The target was a YlxR domain-containing protein from Meiothermus.

Target sequence: MPGKHIPIRQCVACRTRRPKRELLRIVLGEAGPVIDPTGRRPGRGAYVCPDNPECWSEKKLRRFAGAKATELSQALRTLLEGLLPRPS

Starting nanobody, numbered sequentially along its chain: EVQLQASGGGLVQAGGSLRLSCAASGSSFKPIYMAWYRQSPGKERELVAKSIGGRTIYADSVKGRFTISNDAAKNTVDLQMNSLKPEDTAVYYCNAFVSLLSTDDGVFEHVWGQGTQVTVSS

Folding the sequences together gives this model.
Amino acid sequence: MPGKHIPIRQCVACRTRRPKRELLRIVLGEAGPVIDPTGRRPGRGAYVCPDNPECWSEKKLRRFAGAKATELSQALRTLLEGLLPRPS
Amino acid sequence: EVQLQASGGGLVQAGGSLRLSCAASGSSFKPIYMAWYRQSPGKERELVAKSIGGRTIYADSVKGRFTISNDAAKNTVDLQMNSLKPEDTAVYYCNAFVSLLSTDDGVFEHVWGQGTQVTVSS
């Protein structure tokens, strides 16, 4: 059961407001974007929909990530579209 | 704890069809995507088909022959495999990427089902 309240965050790509627990956290560091699926990495987080491929496009991410939008788009697509999981 | 149960494998002649089914069960989770992978002996596991956000992704080798479909109400994903070829012989694995809803923070993880053998005889 959820707690008494559910934190809400806005996807940086599509601007939709959703429960924080449904959004994939991203931390932009000096070494580039880091996807944070557990939410435990230090730093100011941003959030993106993990279930809408249009939210991973470079174009939609540019306002948030600027020059790093291509790198972030590639990292998201690698995690969510094309990354081959290792066998057991 | 989220678990995946896959079924529908078997032996079929070339040109035949099979339908694989995978169901996700557990408490307090939401599937983000569900997918089918396969692994032939001596080869790495490869993506066959993925259903994510109302979109589908297929390996080139199966396009036009395989169809992935999901039922979000039942947390199931099926793979309809038509026009099967001997090179489709593999162990097929169901995979899901899920959000765990037991906390206010987003926690995501991959879950794998047990494989189901598909054998296509020539």
């Amino acid at each position: 059961m959820p707690g008494k309240h559910i934190p809400i965050r806005q996807c940086v790509a599509c601007r939709t407001r959703r429960p924080k627990r449904e959004l994939l956290r991203i931390v932009l560091g000096e070494a580039g974007p880091v996807i944070d699926p557990t939410g435990r990495r230090p730093g100011r987080g941003a959030y993106v929909c993990p279930d809408n491929p249009e939210c991973w496009s470079e174009k939609k991410l540019r306002r948030f990530a600027g020059a790093k939008a291509t790198e972030l788009s590639q990292a998201l697509r690698t995690l969510l579209e094309g990354l081959l999981p290792r066998p057991s | 704890e989220v678990q995946l149960q896959a079924s529908g494998g078997g032996l079929v002649q070339a040109g035949g069809s099979l339908r694989l089914s995978c169901a996700a069960s557990g408490s307090s989770f939401k599937p983000i995507y569900m997918a089918w992978y396969r692994q032939s002996p001596g080869k790495e596991r490869e993506l066959v088909a993925k259903s994510i956000g109302g979109r589908t992704i297929y390996a080139d080798s199966v396009k036009g022959r395989f169809t992935i479909s999901n039922d979000a109400a039942k947390n199931t994903v099926d793979l309809q495999m038509n026009s099967l070829k001997p090179e489709d012989t593999a162990v097929y694995y169901c995979n899901a990427f899920v959000s765990l809803l037991s906390t206010d923070d987003g926690v995501f993880e991959h879950v794998w089902g047990q494989g189901t053998q598909v054998t296509v005889s020539s």

Every structure and effect described here was predicted by computation, and none was measured in a laboratory.

The first variant changed the binder's Asp104 to Glu and Phe108 to Ala, both in CDR3, and was expected to bind far more weakly than the starting design. Phe108 had nestled among the target's Leu23, Leu24, Pro37 and Pro50, while Asp104 had rested on target Pro7 and shared a backbone hydrogen bond with Arg21. The variant could not be placed reliably on the target. Emptying a hydrophobic pocket was a likely cause, although the two edits were not separated. The starting sequence remained the working design.

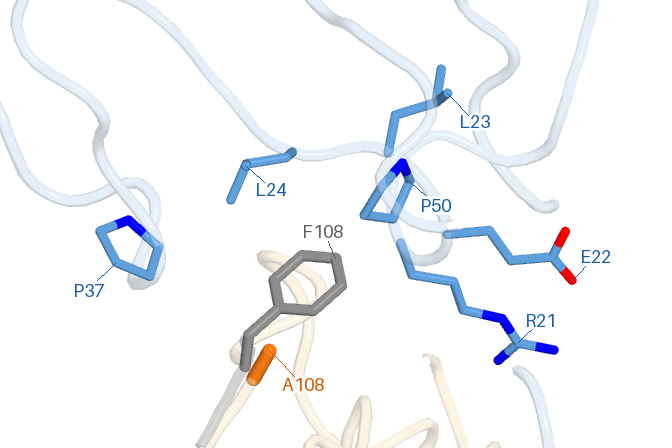
Phe108 to Ala, laid onto the earlier pose near target Leu23, Leu24, Pro37 and Pro50, with the old side chain gray, the new one orange and target residues blue. Only one of the repeated predictions is pictured each time, with dashes for its possible hydrogen bonds; only those that persist from model to model count as bonds in the text.

After the CDR3 edits Thr103 to Ile and Gly106 to Pro, predicted binding deteriorated sharply, and both were dropped. Thr103 had only grazed target Arg21, but Gly106 had lain close to the target's Lys20, Arg21, Leu23 and the loop from Pro37 to Gly39. No dependable arrangement of the complex emerged. Proline restricts the backbone and lacks an amide hydrogen, so it may have distorted this closely surrounded part of CDR3.

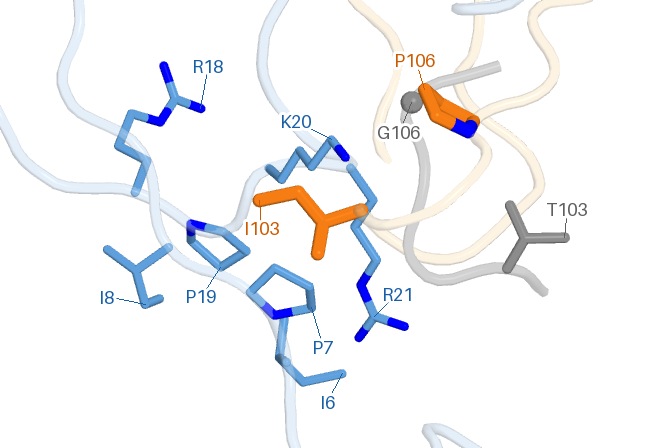
Gly106 to Pro and Thr103 to Ile, laid onto the earlier pose near target Pro7, Lys20 and Arg21.

With Pro31 to Val in CDR1 and Arg55 to Lys in CDR2, the binder was predicted to bind better, and this variant became the working design. Neither residue at position 31 kept a steady contact with the target, and Lys55 merely brushed the target's Pro53, against which arginine had packed. Elsewhere, binder Trp112 gained contact with target Leu84, while binder Leu101 lost its backbone hydrogen bond to target Arg21. These contacts did not clearly explain the gain.

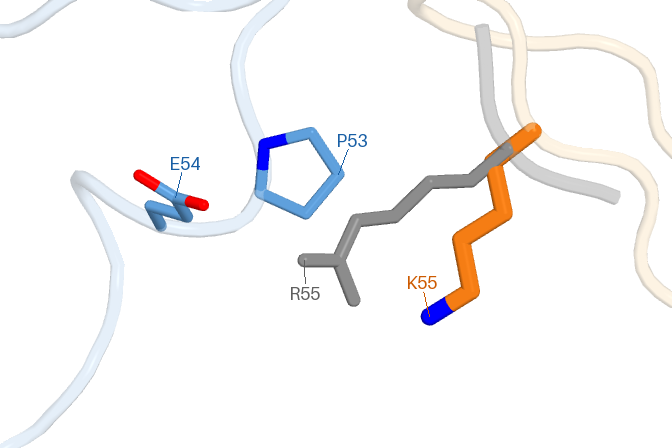
Arg55 to Lys beside target Pro53 and Glu54.

The variant carrying Phe97 to Leu and Val107 to Ile in CDR3 was expected to bind more weakly than the working design and was set aside. Ile107 made fuller contact with target Thr38 than valine had, but Leu97 scarcely reached Leu80, the target helix residue on which the phenyl ring had rested. Binder Lys50 also lost its hydrogen bond to the backbone of that leucine. The loosening around Leu80 probably outweighed the added packing.

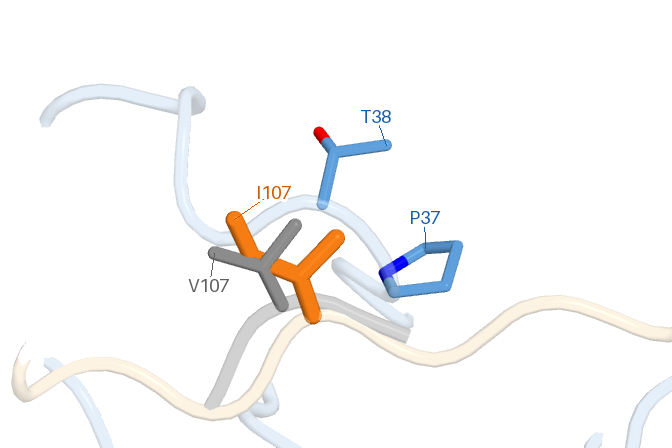
Val107 to Ile beside target Pro37 and Thr38.

Modelled binding after Lys30 to Tyr in CDR1 and Phe108 to Met in CDR3 deteriorated greatly, so neither was kept. Lys30 had formed a salt bridge with target Glu22, despite the like charge of Arg18 nearby, and tyrosine could not supply that charge. Methionine, though hydrophobic, offered a flexible chain where a flat ring had filled the target's leucine and proline pocket. Either loss could have mattered, and the variant's placement was too uncertain to tell.

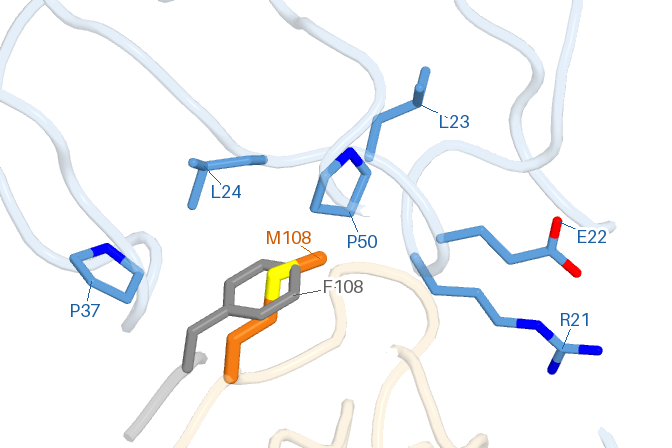
Phe108 to Met among target Leu23, Leu24, Pro37 and Pro50.

When Ile52 to Met in CDR2 was combined with Phe97 to Leu, the binder was predicted to bind far worse, and the working design stood. Methionine kept isoleucine's contact with target Trp56 and extended to Asp51 and Pro53. Leu97 again made only glancing contact with target Leu80, and the hydrogen bond from binder Lys50 again disappeared. The deficit was larger than in the earlier Leu97 variant, suggesting that methionine's wider reach was no benefit, though that variant had also carried Ile107.

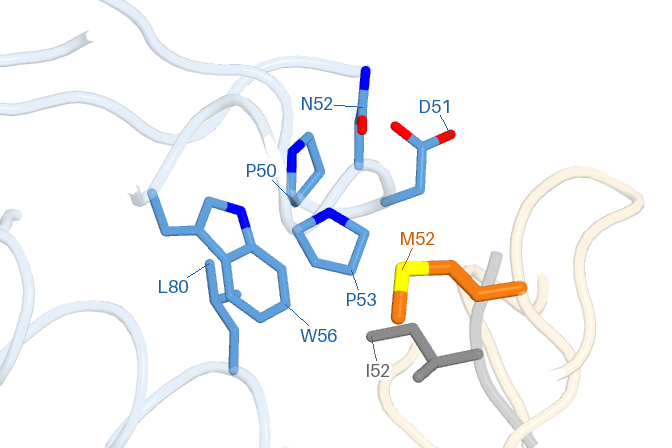
Ile52 to Met near target Asp51, Pro53, Trp56 and Leu80.

A variant with Ile52 to Trp in CDR2 and His110 to Val in CDR3 was expected to bind much more weakly and was discarded. Ile52 had leaned on target Trp56, while His110 had hydrogen bonded to the backbone of target Leu79 and packed against Leu84. The new contacts could not be assigned with confidence. An indole may have been too bulky for isoleucine's space, and a valine side chain could not replace histidine's hydrogen bond.

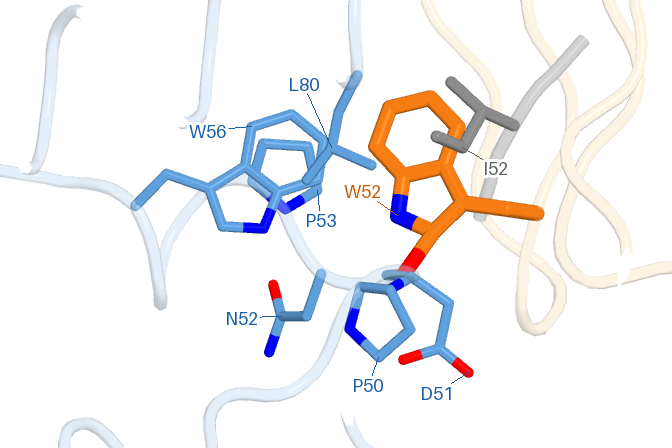
Ile52 to Trp near target Pro53, Trp56 and Leu80.

Following Ile52 to Met together with Phe97 to Val, computed binding fell steeply, and the pair was left behind. The original side chains had covered the target's Trp56 and Leu80, respectively, and without them no convincing binding mode was found. Valine is shorter still than leucine, so the result fitted a need for reach at position 97, although methionine may have shared the responsibility.

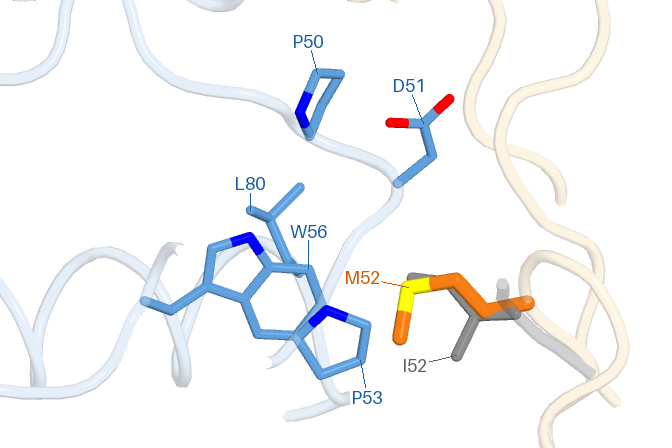
Ile52 to Met, laid onto the earlier pose near target Pro53, Trp56 and Leu80.

With Thr103 to Gly and Gly106 to Ser in CDR3, the binder was predicted to bind better, and both edits entered the working design. Position 103 still only skimmed target Arg21. Ser106, however, packed against the target's Lys20 and Tyr47 and hydrogen bonded to the backbone of Leu23 and Arg25. A small polar side chain plausibly suited this narrow site lined with backbone groups, though added flexibility from Gly103 may have helped.

Other contacts shifted as well. Binder Ile52 regained target Leu80, and binder Trp112 left target Leu84. At target Arg21, the binder's Leu101 recovered its hydrogen bond while Ser99 and Asp104 lost theirs.

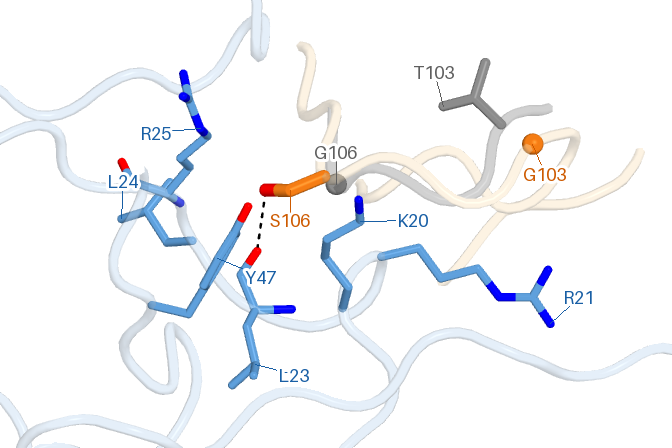
Gly106 to Ser and Thr103 to Gly with target Lys20, Arg21, Leu23, Arg25 and Tyr47.

The variant combining Ile52 to Leu in CDR2 with Leu101 to Phe in CDR3 was expected to bind more weakly and was not retained. Leu52 held on to target Trp56 but lost Leu80, and Phe101 lay against target Arg21 without the former backbone hydrogen bond. Binder Lys55 lost a salt bridge to target Glu81, and binder Ser106 gave up its packing with target Lys20 and its bond to Leu23. New interactions from the binder's Phe97, Ser99 and Ser106 apparently did not compensate.

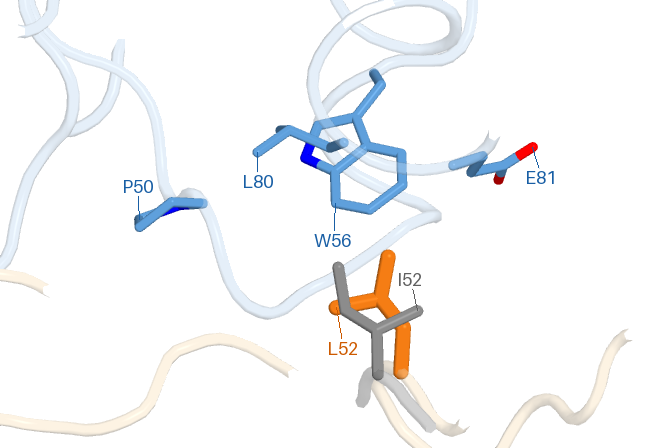
Ile52 to Leu near target Pro50, Trp56, Leu80 and Glu81.

After Ser106 to Gln and Phe108 to Trp, predicted binding deteriorated severely, leaving the working design unchanged. Both edits enlarged closely fitted CDR3 residues: serine had bonded to the target backbone at Leu23 and Arg25, and phenylalanine had occupied the adjoining hydrophobic pocket. Crowding at either site was a reasonable inference, but there was no trustworthy model of the complex to confirm it.

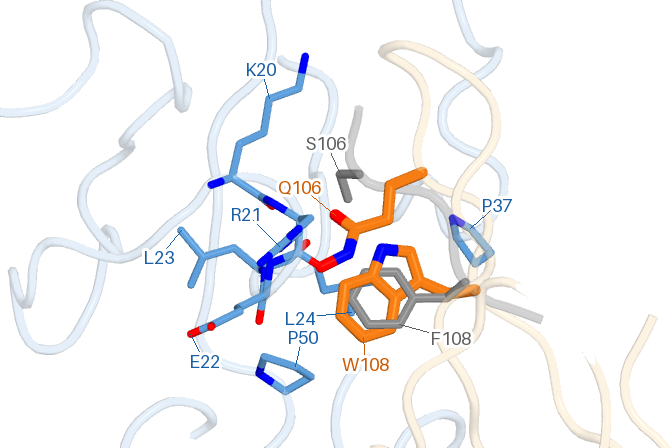
Phe108 to Trp and Ser106 to Gln near target Lys20, Leu23, Leu24, Pro37 and Pro50.

Once Asp104 to Tyr and His110 to Ala were made in CDR3, the binder was predicted to bind better, and both were carried forward. Aspartate had packed only against target Pro7, whereas tyrosine spread across Lys4, Ile6 and Pro7. Its ring probably suited the nonpolar surface these side chains offered. His110 had by then only faint contact with target Leu79 and Leu84, so alanine, with no lasting contact, may have sacrificed little. The gain came despite the loss of binder Ser106's hydrogen bond to target Arg25.

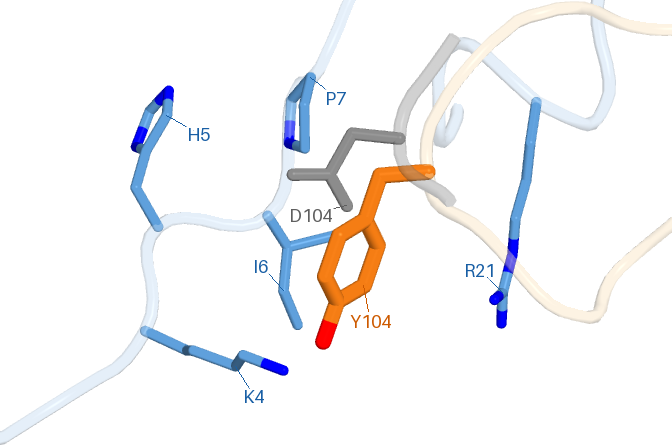
Asp104 to Tyr beside target Lys4, Ile6 and Pro7.

The CDR2 variant with Gly53 to Trp and Tyr58 to Leu was expected to bind far more weakly and was passed over. Tryptophan packed along target Asp51, Asn52 and Pro53 and hydrogen bonded to the Asp51 backbone, where glycine had made little contact. However, binder Lys30 lost its salt bridge to target Asp51, and binder Ile52 came away from target Leu80. The bulky ring may have displaced more useful interactions. Position 58 had no persistent target contact in either form, though an effect on the nanobody's own structure remained possible.

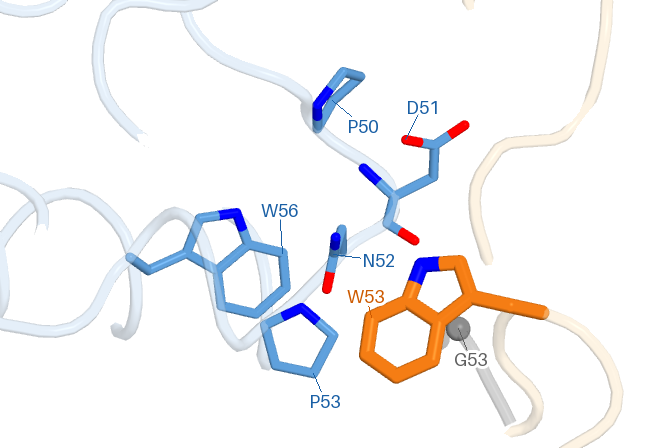
Gly53 to Trp beside target Asp51, Asn52 and Pro53.

Computed binding after Tyr104 to Gly and Asp105 to Tyr deteriorated, and neither edit was adopted. Glycine surrendered the packing along target Lys4, Ile6 and Pro7, while Tyr105 exchanged a salt bridge with target Lys20 for marginal contact with Lys20 and Arg21. Binder Ser99 replaced Gly103 in hydrogen bonding to target Arg21, and binder Val107 settled against target Thr38. Moving the ring one place along CDR3 thus seemed to cost two well-matched interactions for little return.

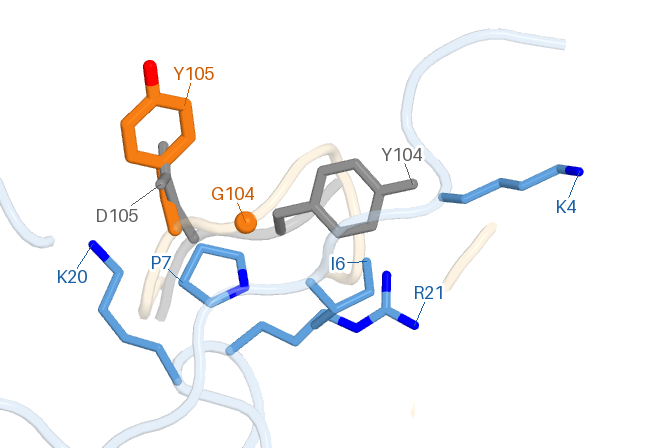
Tyr104 to Gly and Asp105 to Tyr near target Lys4, Ile6, Pro7 and Lys20.

With Tyr104 to Phe and Asp105 to Glu, the binder was predicted to bind about equally well, and the working design was kept. Phenylalanine still covered target Ile6 and Pro7, though no longer Lys4, and glutamate preserved the salt bridge with target Lys20. This suggested that an aromatic ring followed by a negative charge mattered more than the tyrosine hydroxyl or the exact length of the acid.

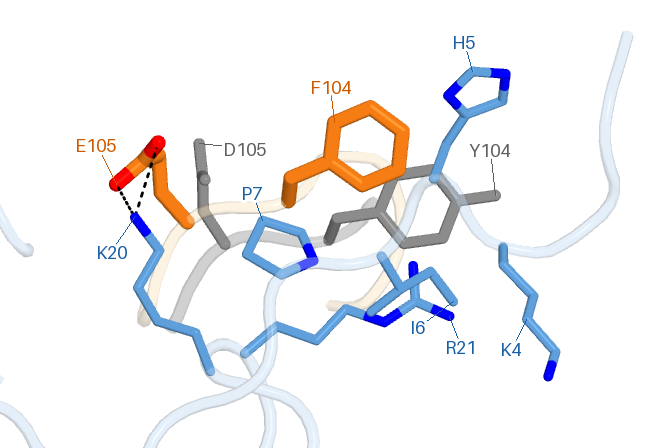
Tyr104 to Phe and Asp105 to Glu near target Lys4, Ile6, Pro7 and Lys20.

The variant bearing Lys30 to Asp and Phe108 to Ser was expected to bind far more weakly and was not taken up. The first edit reversed the charge that had paired with target Asp51, and the second offered a small polar group to the pocket formed by target Leu23, Leu24, Pro37 and Pro50. Both were plausible liabilities, but the variant's position on the target remained unresolved.

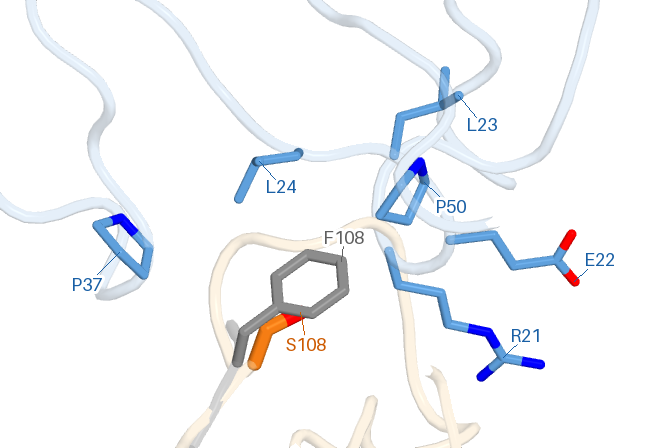
Phe108 to Ser, laid onto the earlier pose near target Leu23, Leu24, Pro37 and Pro50.

The best design overall carried Pro31 to Val, Arg55 to Lys, Thr103 to Gly, Asp104 to Tyr, Gly106 to Ser and His110 to Ala. It was predicted to bind far better than the starting nanobody, with moderate confidence in the modelled interface.

Final sequence: EVQLQASGGGLVQAGGSLRLSCAASGSSFKVIYMAWYRQSPGKERELVAKSIGGKTIYADSVKGRFTISNDAAKNTVDLQMNSLKPEDTAVYYCNAFVSLLSGYDSVFEAVWGQGTQVTVSS

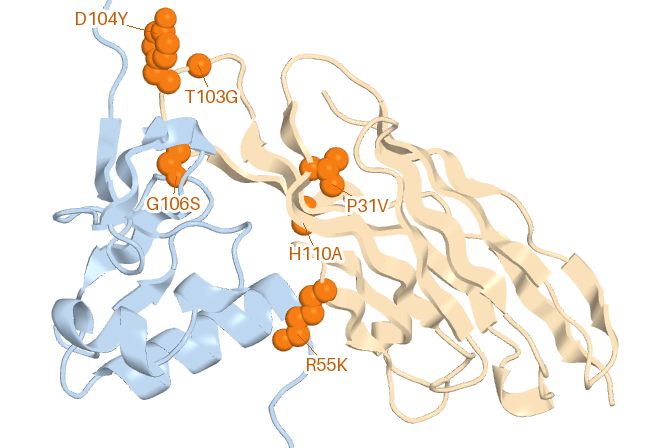
The whole final complex, with the target pale blue, the binder pale orange and side chains that differ from the start shown as orange spheres.

The predictions favored a binder that covered the target's nonpolar patches with closely fitted side chains, although the paired edits made each position's role an inference. Binder Phe108 filled the pocket of target Leu23, Leu24, Pro37 and Pro50, while binder Ile52 and Phe97, supported by Tyr33, covered target Trp56 and Leu80. Every variant that replaced either phenylalanine or that isoleucine fared worse. An aromatic residue at binder position 104, either Tyr or Phe, suited the target's Ile6 and Pro7.

Around this packing, the favored designs had a small hydrogen-bonding serine at 106, an acid at 105 for target Lys20, a lysine at 30 for target Asp51, and a lysine at 50 bonded to the backbone of target Leu80. The predictions argued against proline or glutamine at 106, a bulky ring at 53, and removing the charges at 30 or 105. Added contact tended to be favored when the established packing and salt bridges survived alongside it.